The target is Protein TAPETUM DETERMINANT 1-like, from commelinids.

Target sequence: MAATLNIFLAILLLSITNGAYGESGGVSYIHVSQARTGRSVEGQPEYEVTVSNKYFCAQSNVLVNCFGLNSVKPVDPRVIKPVDAKRCSINEGKPIPALSQVKFTYAWKTPQDFPVVSALEFC

Starting binder sequence: NRELRRQQIEREYRAAKQQLEQQLDQAFDNYDAAMSQDLSPEQREELKRALTAKLAELRRQHQEARREYHRALQ

Structure prediction before any mutation:
Amino acid sequence: MAATLNIFLAILLLSITNGAYGESGGVSYIHVSQARTGRSVEGQPEYEVTVSNKYFCAQSNVLVNCFGLNSVKPVDPRVIKPVDAKRCSINEGKPIPALSQVKFTYAWKTPQDFPVVSALEFC
Amino acid sequence: NRELRRQQIEREYRAAKQQLEQQLDQAFDNYDAAMSQDLSPEQREELKRALTAKLAELRRQHQEARREYHRALQ
Repeated sequence: MAATLNIFLAILLLSITNGAYGESGGVSYIHVSQARTGRSVEGQPEYEVTVSNKYFCAQSNVLVNCFGLNSVKPVDPRVIKPVDAKRCSINEGKPIPALSQVKFTYAWKTPQDFPVVSALEFC
Repeated sequence: NRELRRQQIEREYRAAKQQLEQQLDQAFDNYDAAMSQDLSPEQREELKRALTAKLAELRRQHQEARREYHRALQ
């Protein structure tokens, strides 16, 4: 038997806070997800990557590991661009607003990971 | 001593920020739980507005905590 949450109660709970201790930091509130688009480029699968900011402040100077960023198609450098052998800048270092995201696509024989390395809170 | 006072002011700011982050985490948990229900489009939009309003309030409280931190260091 599934428990259901009344919509009025859910709105009220969003307005009420409980203090639960936990580790925190701006970087842990930047989420990266990716999925295949279903298209291929030069015989390689295409992926769409979404970088989301789930913090209550904007986050700027976001860096991820990308290890040179492999792609047989051009990747929009306004969204992601290598800055050294390991890291890429996201959004040219410009702020990603709260609850906002940026997206890019790439095509490669295997999917890549993009672990978040650092960010600056812009409150 | 000034160094000990500075360290206490910094600890209080970090504690205030951590409390706001805990409230943020709770807000997302509550939002996700509510969104898992079979809701009308209007109900989903209402929950989205409530989450957005909560984040705006947390941001305002953070800005106030930052102002107090800087004031205390003067």

Every structure and binding outcome here is computed rather than measured.

The first mutant is L47E+R59F, both in the binder's second helix. L47 rests against the target's I7, while R59 only grazes its F56, C57 and C123. The predicted affinity trails that of the starting design, which remains the incumbent, our best design so far. The binder shifts, E47 finds no steady partner, and F59 lies against the target's F56 and A98. Trading a hydrophobic contact for a charge may cost more than the new ring earns.

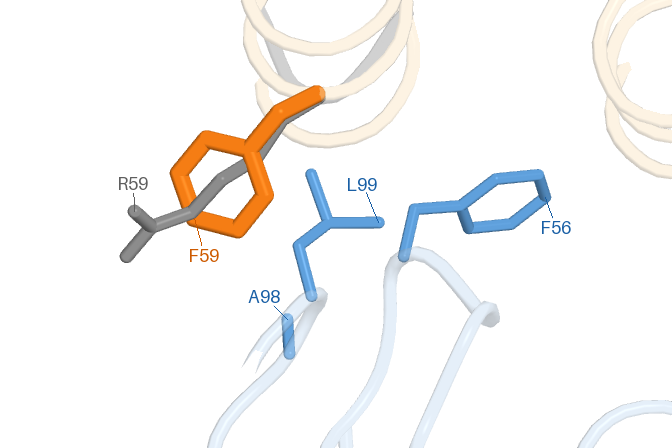
R59F is shown with the target's F56, A98 and L99; in the close-ups, old side chains are gray, new ones orange and target residues blue. The close-ups each come from a single predicted structure, whose polar contacts are dashed; the description keeps to bonds found in a majority of the models.

Next comes F28T+Y69R. F28, in the first helix, leans on the target's K54 and L99; Y69, in the second, has no lasting contact. With these changes, the binder is predicted to bind more readily, and it becomes the incumbent. T28 holds no steady contact, and R69 just brushes the target's G19, A20 and E23. The binder shifts, however, and its R59 gains a hydrogen bond to the backbone of target F56. The benefit may lie in this reseating, since the new side chains explain little.

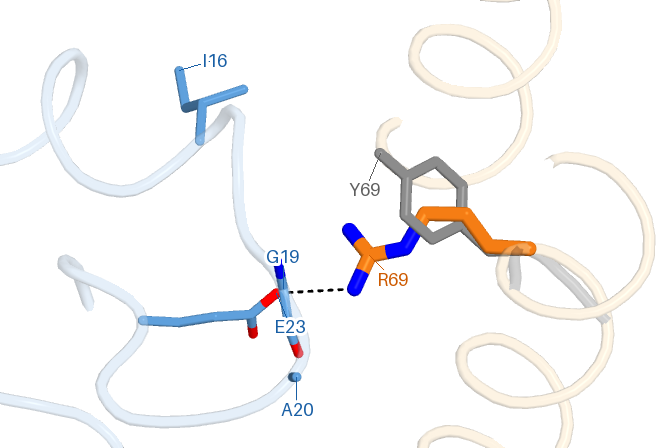
Y69R is shown near the target's I16, G19, A20 and E23.

In D25T+L51P, the first change replaces an aspartate that hydrogen-bonds to the target's Y29, and the second a leucine that sits against its L99. Next to the incumbent, this mutant is predicted to bind far worse. The pose shifts, T25 scarcely reaches Y29, and P51 loses L99. Proline lacks the backbone NH that a helix needs, so distortion of the second helix may compound the lost contacts.

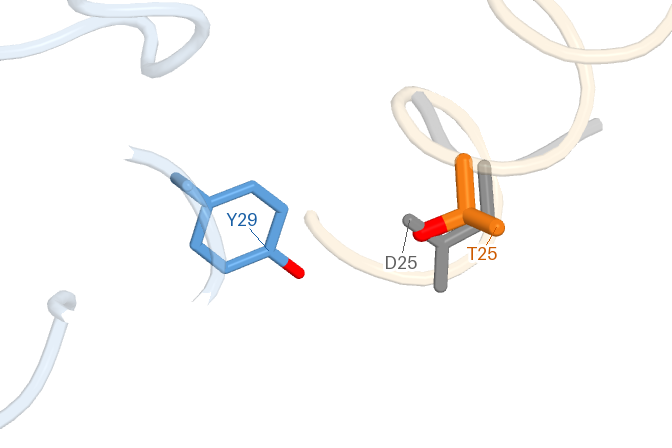
D25T is shown beside the target's Y29.

K17H+L24F alters the first helix. K17 forms salt bridges with the target's E23 and E121, and L24 nestles among its Y29, Y55 and F56. In the model, the pair renders the binder far less sticky. It adopts a different pose, in which neither new residue keeps a steady contact. Histidine is shorter than lysine and mostly neutral, and phenylalanine may be too bulky for the leucine's place; either could be responsible.

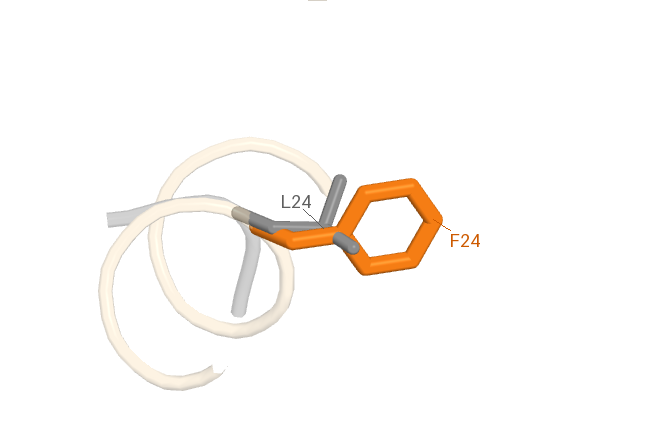
L24F is shown with no target residue close enough to draw.

Y13R+R69N replaces a first-helix tyrosine that hydrogen-bonds to the target's E23, along with the arginine lightly touching G19, A20 and E23. The predicted affinity falls far below the incumbent's. No reliable pose emerges, so there are no new contacts to read. Arginine could in principle pair with a glutamate, but a complementary charge alone does not guarantee a fit.

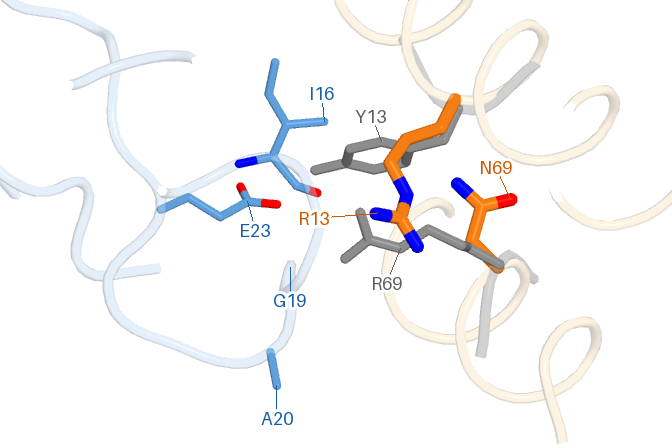
R69N and Y13R are overlaid on the incumbent's pose, with the target's I16, G19, A20 and E23.

Y13W+E21Q again changes the tyrosine bonded to target E23. The binder's E21 lies against the target's Y29, Y55 and F56 and hydrogen-bonds to Y55, though it is also near the like charge of E121. The binder is now expected to bind far less readily, and the model cannot place it with confidence. Glutamine should ease the repulsion, but tryptophan lacks the tyrosine's hydroxyl, and that loss may matter more.

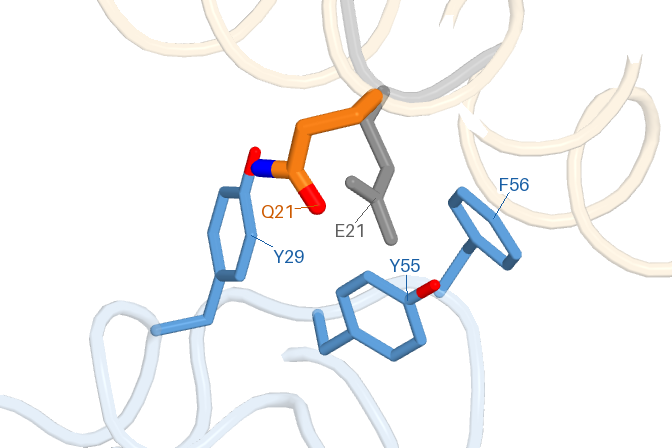
E21Q is overlaid on the incumbent's pose beside the target's Y29, Y55 and F56.

K17Y+L51F puts aromatic rings in place of the lysine bridging to target E23 and E121 and the leucine touching target L99. Compared with the incumbent, this mutant is predicted to bind much worse. Again the placement is uncertain. Tyrosine cannot form a salt bridge, which makes position 17 a plausible culprit, although F51 is not tested alone.

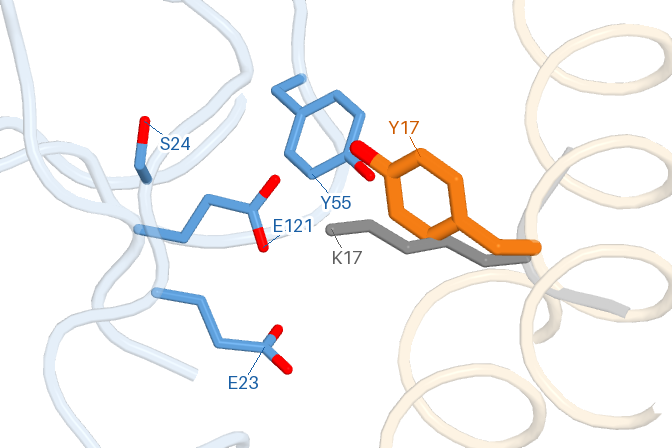
K17Y is overlaid on the incumbent's pose among the target's E23, S24, Y55 and E121.

K17V+R66L exchanges the same salt-bridging lysine and a second-helix arginine that skims the target's Y21 and C123. These changes leave the binder far less sticky in the prediction. V17 only grazes target Y55, L66 only grazes C123, and the shifted binder loses the contact between its L51 and target L99. Every mutant lacking K17 has fared badly, suggesting that the target's glutamates favor a long, positive side chain here.

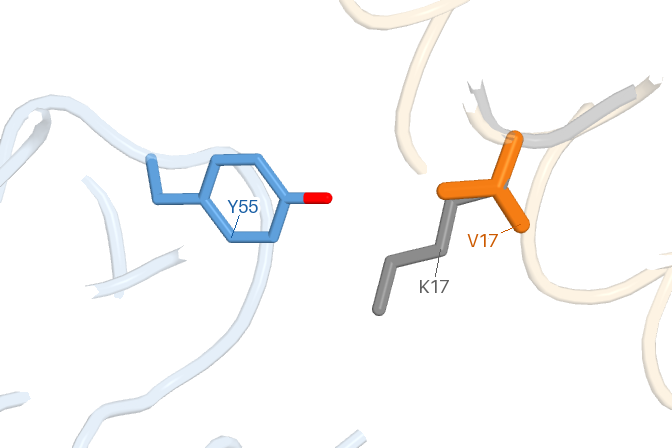
K17V is shown near the target's Y55.

Y13A+L58Q trims the tyrosine bonded to target E23 and makes a second-helix leucine on target F56 polar. The computed affinity is far weaker than the incumbent's. A13 hardly touches the target, reaching only G22. Q58 still meets F56, but the pose shifts and the binder's R59 slips off that ring. A lost hydrogen bond and a polar amide on a hydrophobic surface could both contribute.

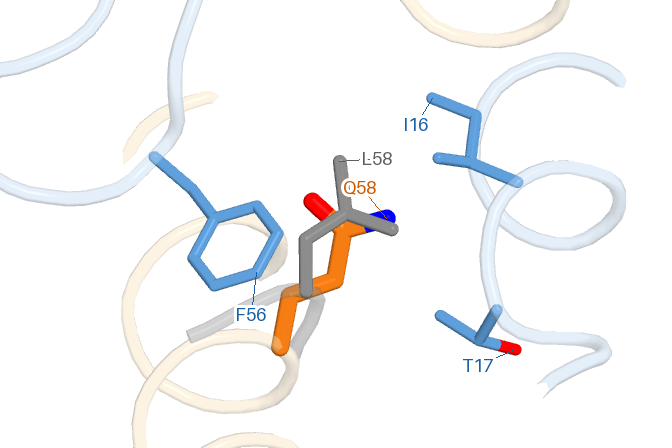
L58Q is shown with the target's I16, T17 and F56.

K48F+H62Y changes the second helix, where K48 has no steady partner and H62 sits against the target's F56 and C123. The binder is now predicted to bind more readily, and this mutant takes over as incumbent. F48 reaches the target's L99. Y62 keeps the histidine's contacts, extends to C57 and E121, and hydrogen-bonds to E121. The binder's E21 also no longer lies close to that glutamate. Both rings plausibly help by covering more surface, but we cannot divide the credit.

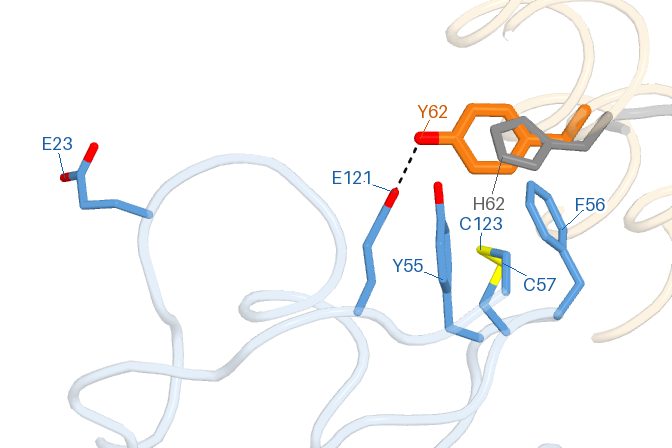
H62Y is shown among the target's E23, Y55, F56, C57, E121 and C123.

E21T+D25S shortens two acidic residues in the first helix. E21 hydrogen-bonds to target Y55 and touches Y29 and F56, while D25 hydrogen-bonds to Y29. Set against the incumbent, the mutant is predicted to bind worse. T21 and S25 make only glancing contact, and both hydrogen bonds vanish. These small side chains are still polar, but they probably lack the reach.

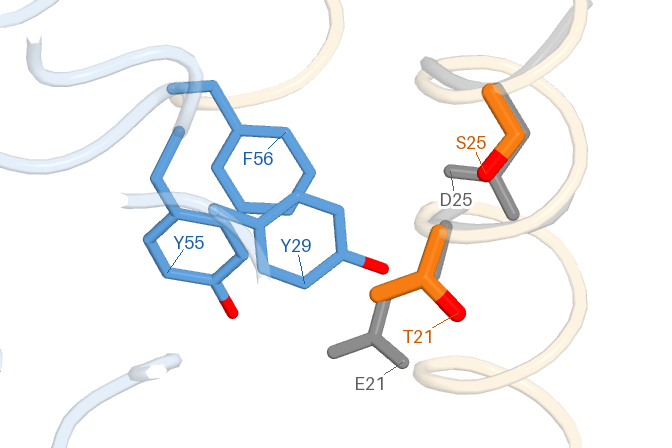
E21T and D25S are shown facing the target's Y29, Y55 and F56.

E21F+Y62Q replaces the glutamate bonded to target Y55 and the tyrosine spanning F56, C57, E121 and C123. The pair makes the modelled binder much less sticky. It settles in another pose, with F21 against the target's F122 and C123, and Q62 touching F122 and hydrogen-bonding to the backbone of C123. These contacts apparently cannot make up for the original arrangement around F56.

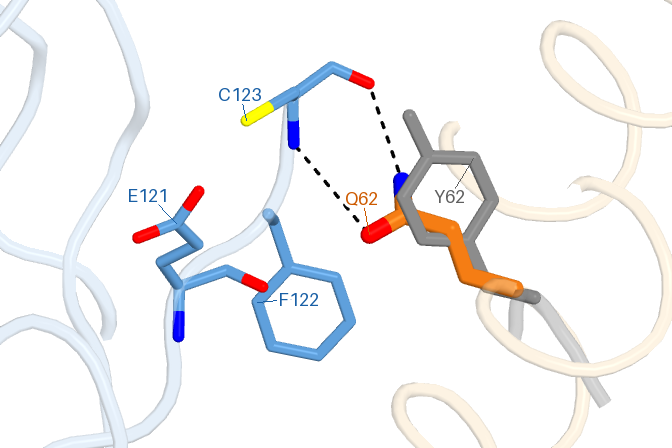
Y62Q is shown with the target's E121, F122 and C123.

In E45A+L55V, both in the second helix, E45 has no regular contact and L55 lies between the target's F56 and L99. The predicted affinity roughly equals that of the incumbent, which stays. A45 likewise has no partner, and V55 keeps both of the leucine's, although the binder's F48 loses L99. A smaller hydrophobic residue seems adequate at 55.

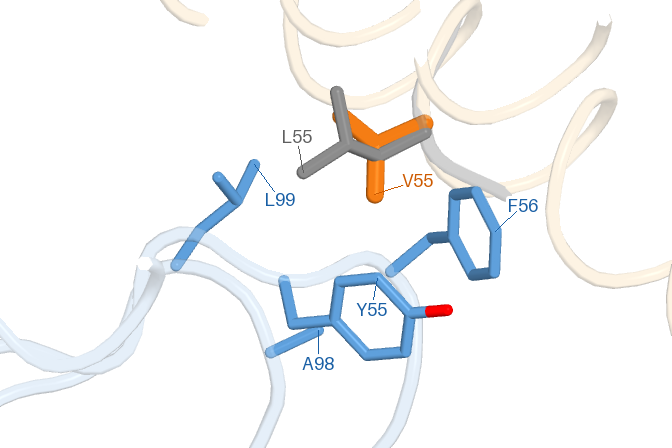
L55V is shown with the target's Y55, F56, A98 and L99.

T28H+R66K replaces a threonine with no steady contact and an arginine that now only brushes the target's E121 and C123. With this pair, the binder is expected to bind more readily, and we carry it forward as the incumbent. H28 rests on the target's K54 and hydrogen-bonds to its backbone, while K66 forms a salt bridge with E121. Unlike the original phenylalanine, histidine offers a ring that can also hydrogen-bond. Lysine keeps the arginine's charge, so its advantage, if any, is probably geometric.

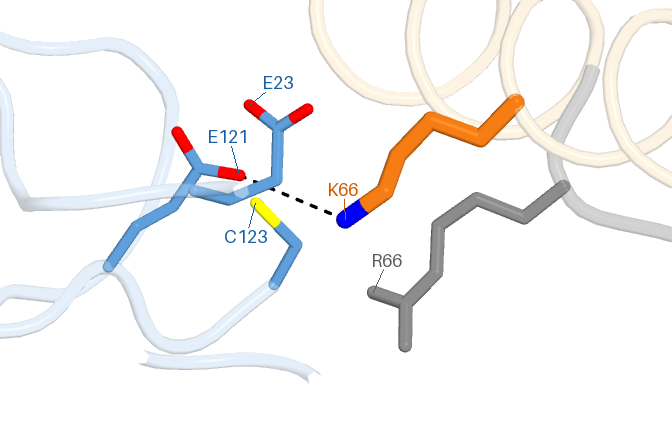
R66K is shown near the target's E23, E121 and C123.

E21R+Q63L changes two hydrogen-bonding residues: E21 engages target Y55, and Q63, in the second helix, the backbone of target C123. Beside the incumbent, this mutant is predicted to bind about equally well, and it is not kept. R21 touches the target's Y29 and hydrogen-bonds to the backbone of G25, whereas L63 barely reaches C123. Position 21 can apparently take either charge when a long side chain finds a partner, though a gain there could mask a loss at 63.

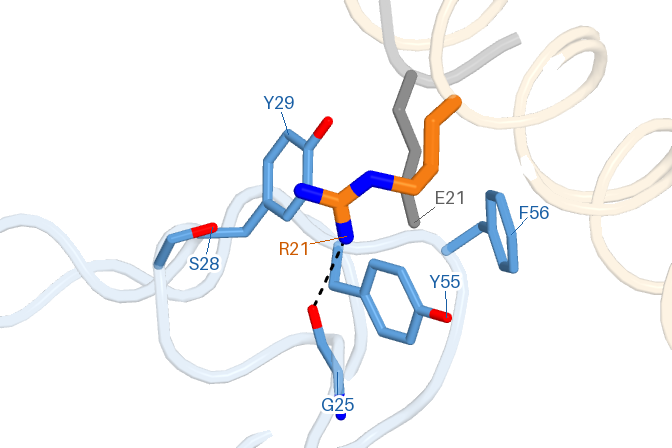
E21R is shown with the target's G25, S28, Y29, Y55 and F56.

F48Y+T52F concerns the second helix where it faces target L99, with F48 against that leucine and T52 just grazing it. The changes make the binder no more or less sticky in the model, so the incumbent stands. Both Y48 and F52 lie against L99, and the binder's R59 regains its hydrogen bond to the backbone of target F56. Perhaps L99 is already well enough covered that another ring adds little.

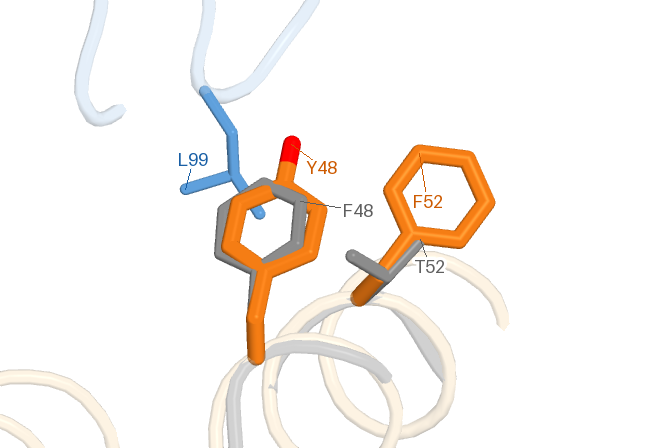
F48Y and T52F are shown around the target's L99.

L51F+Y62M replaces the leucine on target L99 and the tyrosine that now hydrogen-bonds to E23 and E121 while covering F56, C57 and C123. The expected affinity about matches the incumbent's, and the mutant is set aside. F51 keeps L99, though the binder's F48 loses it. M62 retains F56 and C123 without the hydrogen bonds, while the binder's K17 gains a salt bridge to E121, which may compensate. So Y62 is replaceable here, and the tolerance of F51 points further toward K17Y as the problem in K17Y+L51F.

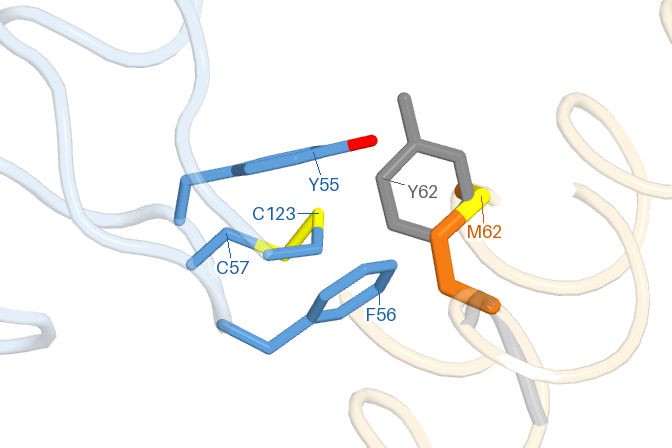
Y62M is shown with the target's Y55, F56, C57 and C123.

L20M+R59D alters a first-helix leucine on target F56 and the arginine lying across F56 and C57. The binder is now predicted to bind less readily, and the incumbent is retained. M20 still meets F56, but D59 makes only faint contact. As the pose shifts, the binder's Y13, K17 and Y62 all lose their bonds to target E23, though K17 picks up E121. A short, negative aspartate is probably a poor substitute for arginine on this side of the target.

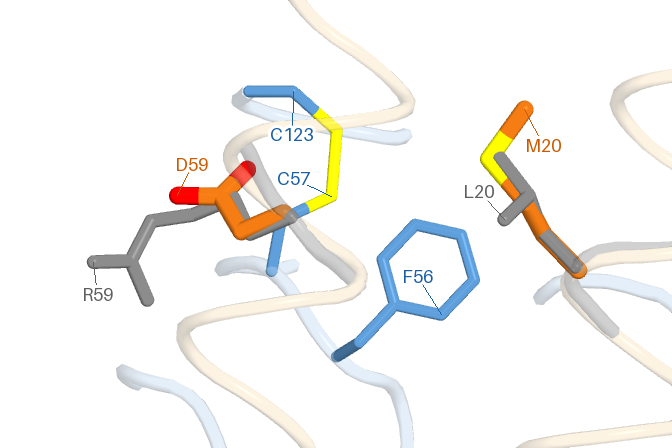
R59D and L20M are shown with the target's F56, C57 and C123.

The best design overall is therefore the incumbent established by T28H+R66K. It differs from the start by F28H+K48F+H62Y+R66K+Y69R, is predicted to bind far better, and has a confidently modelled interface.

Final binder sequence: NRELRRQQIEREYRAAKQQLEQQLDQAHDNYDAAMSQDLSPEQREELFRALTAKLAELRRQYQEAKRERHRALQ

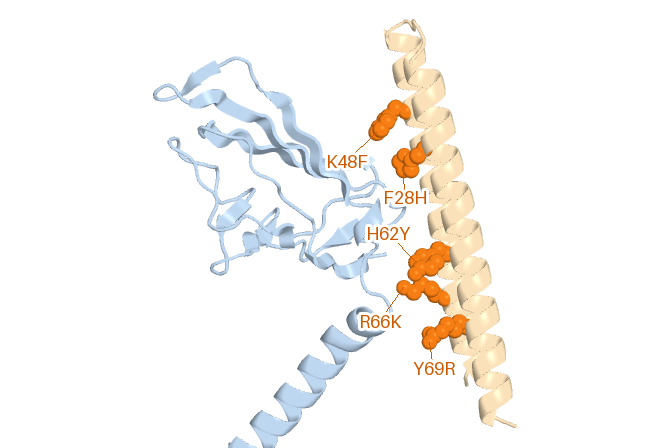
The final complex has the target in pale blue and the binder in pale orange, with side chains that differ from the start as orange spheres.

What does this target want from a binder? The predictions favor a hydrophobic core around its F56 and L99, supplied by the binder's L20, L24, F48, L51, L55 and L58. Valine at 55, tyrosine at 48 and phenylalanine at 51 can be tolerated. Position 62 suits a sizable side chain covering target F56 and C123, either tyrosine or methionine, and R59 is favored alongside it.

Around that core, the predictions favor well-placed polar partners: the binder's Y13 and K17 for the target's E23, K66 for E121, D25 for Y29, and H28 for the backbone of K54. Position 21 appears to need a long, charged side chain, with glutamate and arginine both serving.

Because the changes come in pairs, the warnings are inferences too. The predictions argue against replacing Y13 or K17, putting small hydroxyl-bearing residues at 21 and 25, or trading R59 for aspartate or phenylalanine. They also disfavor mutants with proline at 51, phenylalanine at 21 or 24, or glutamine at 21, 58 or 62.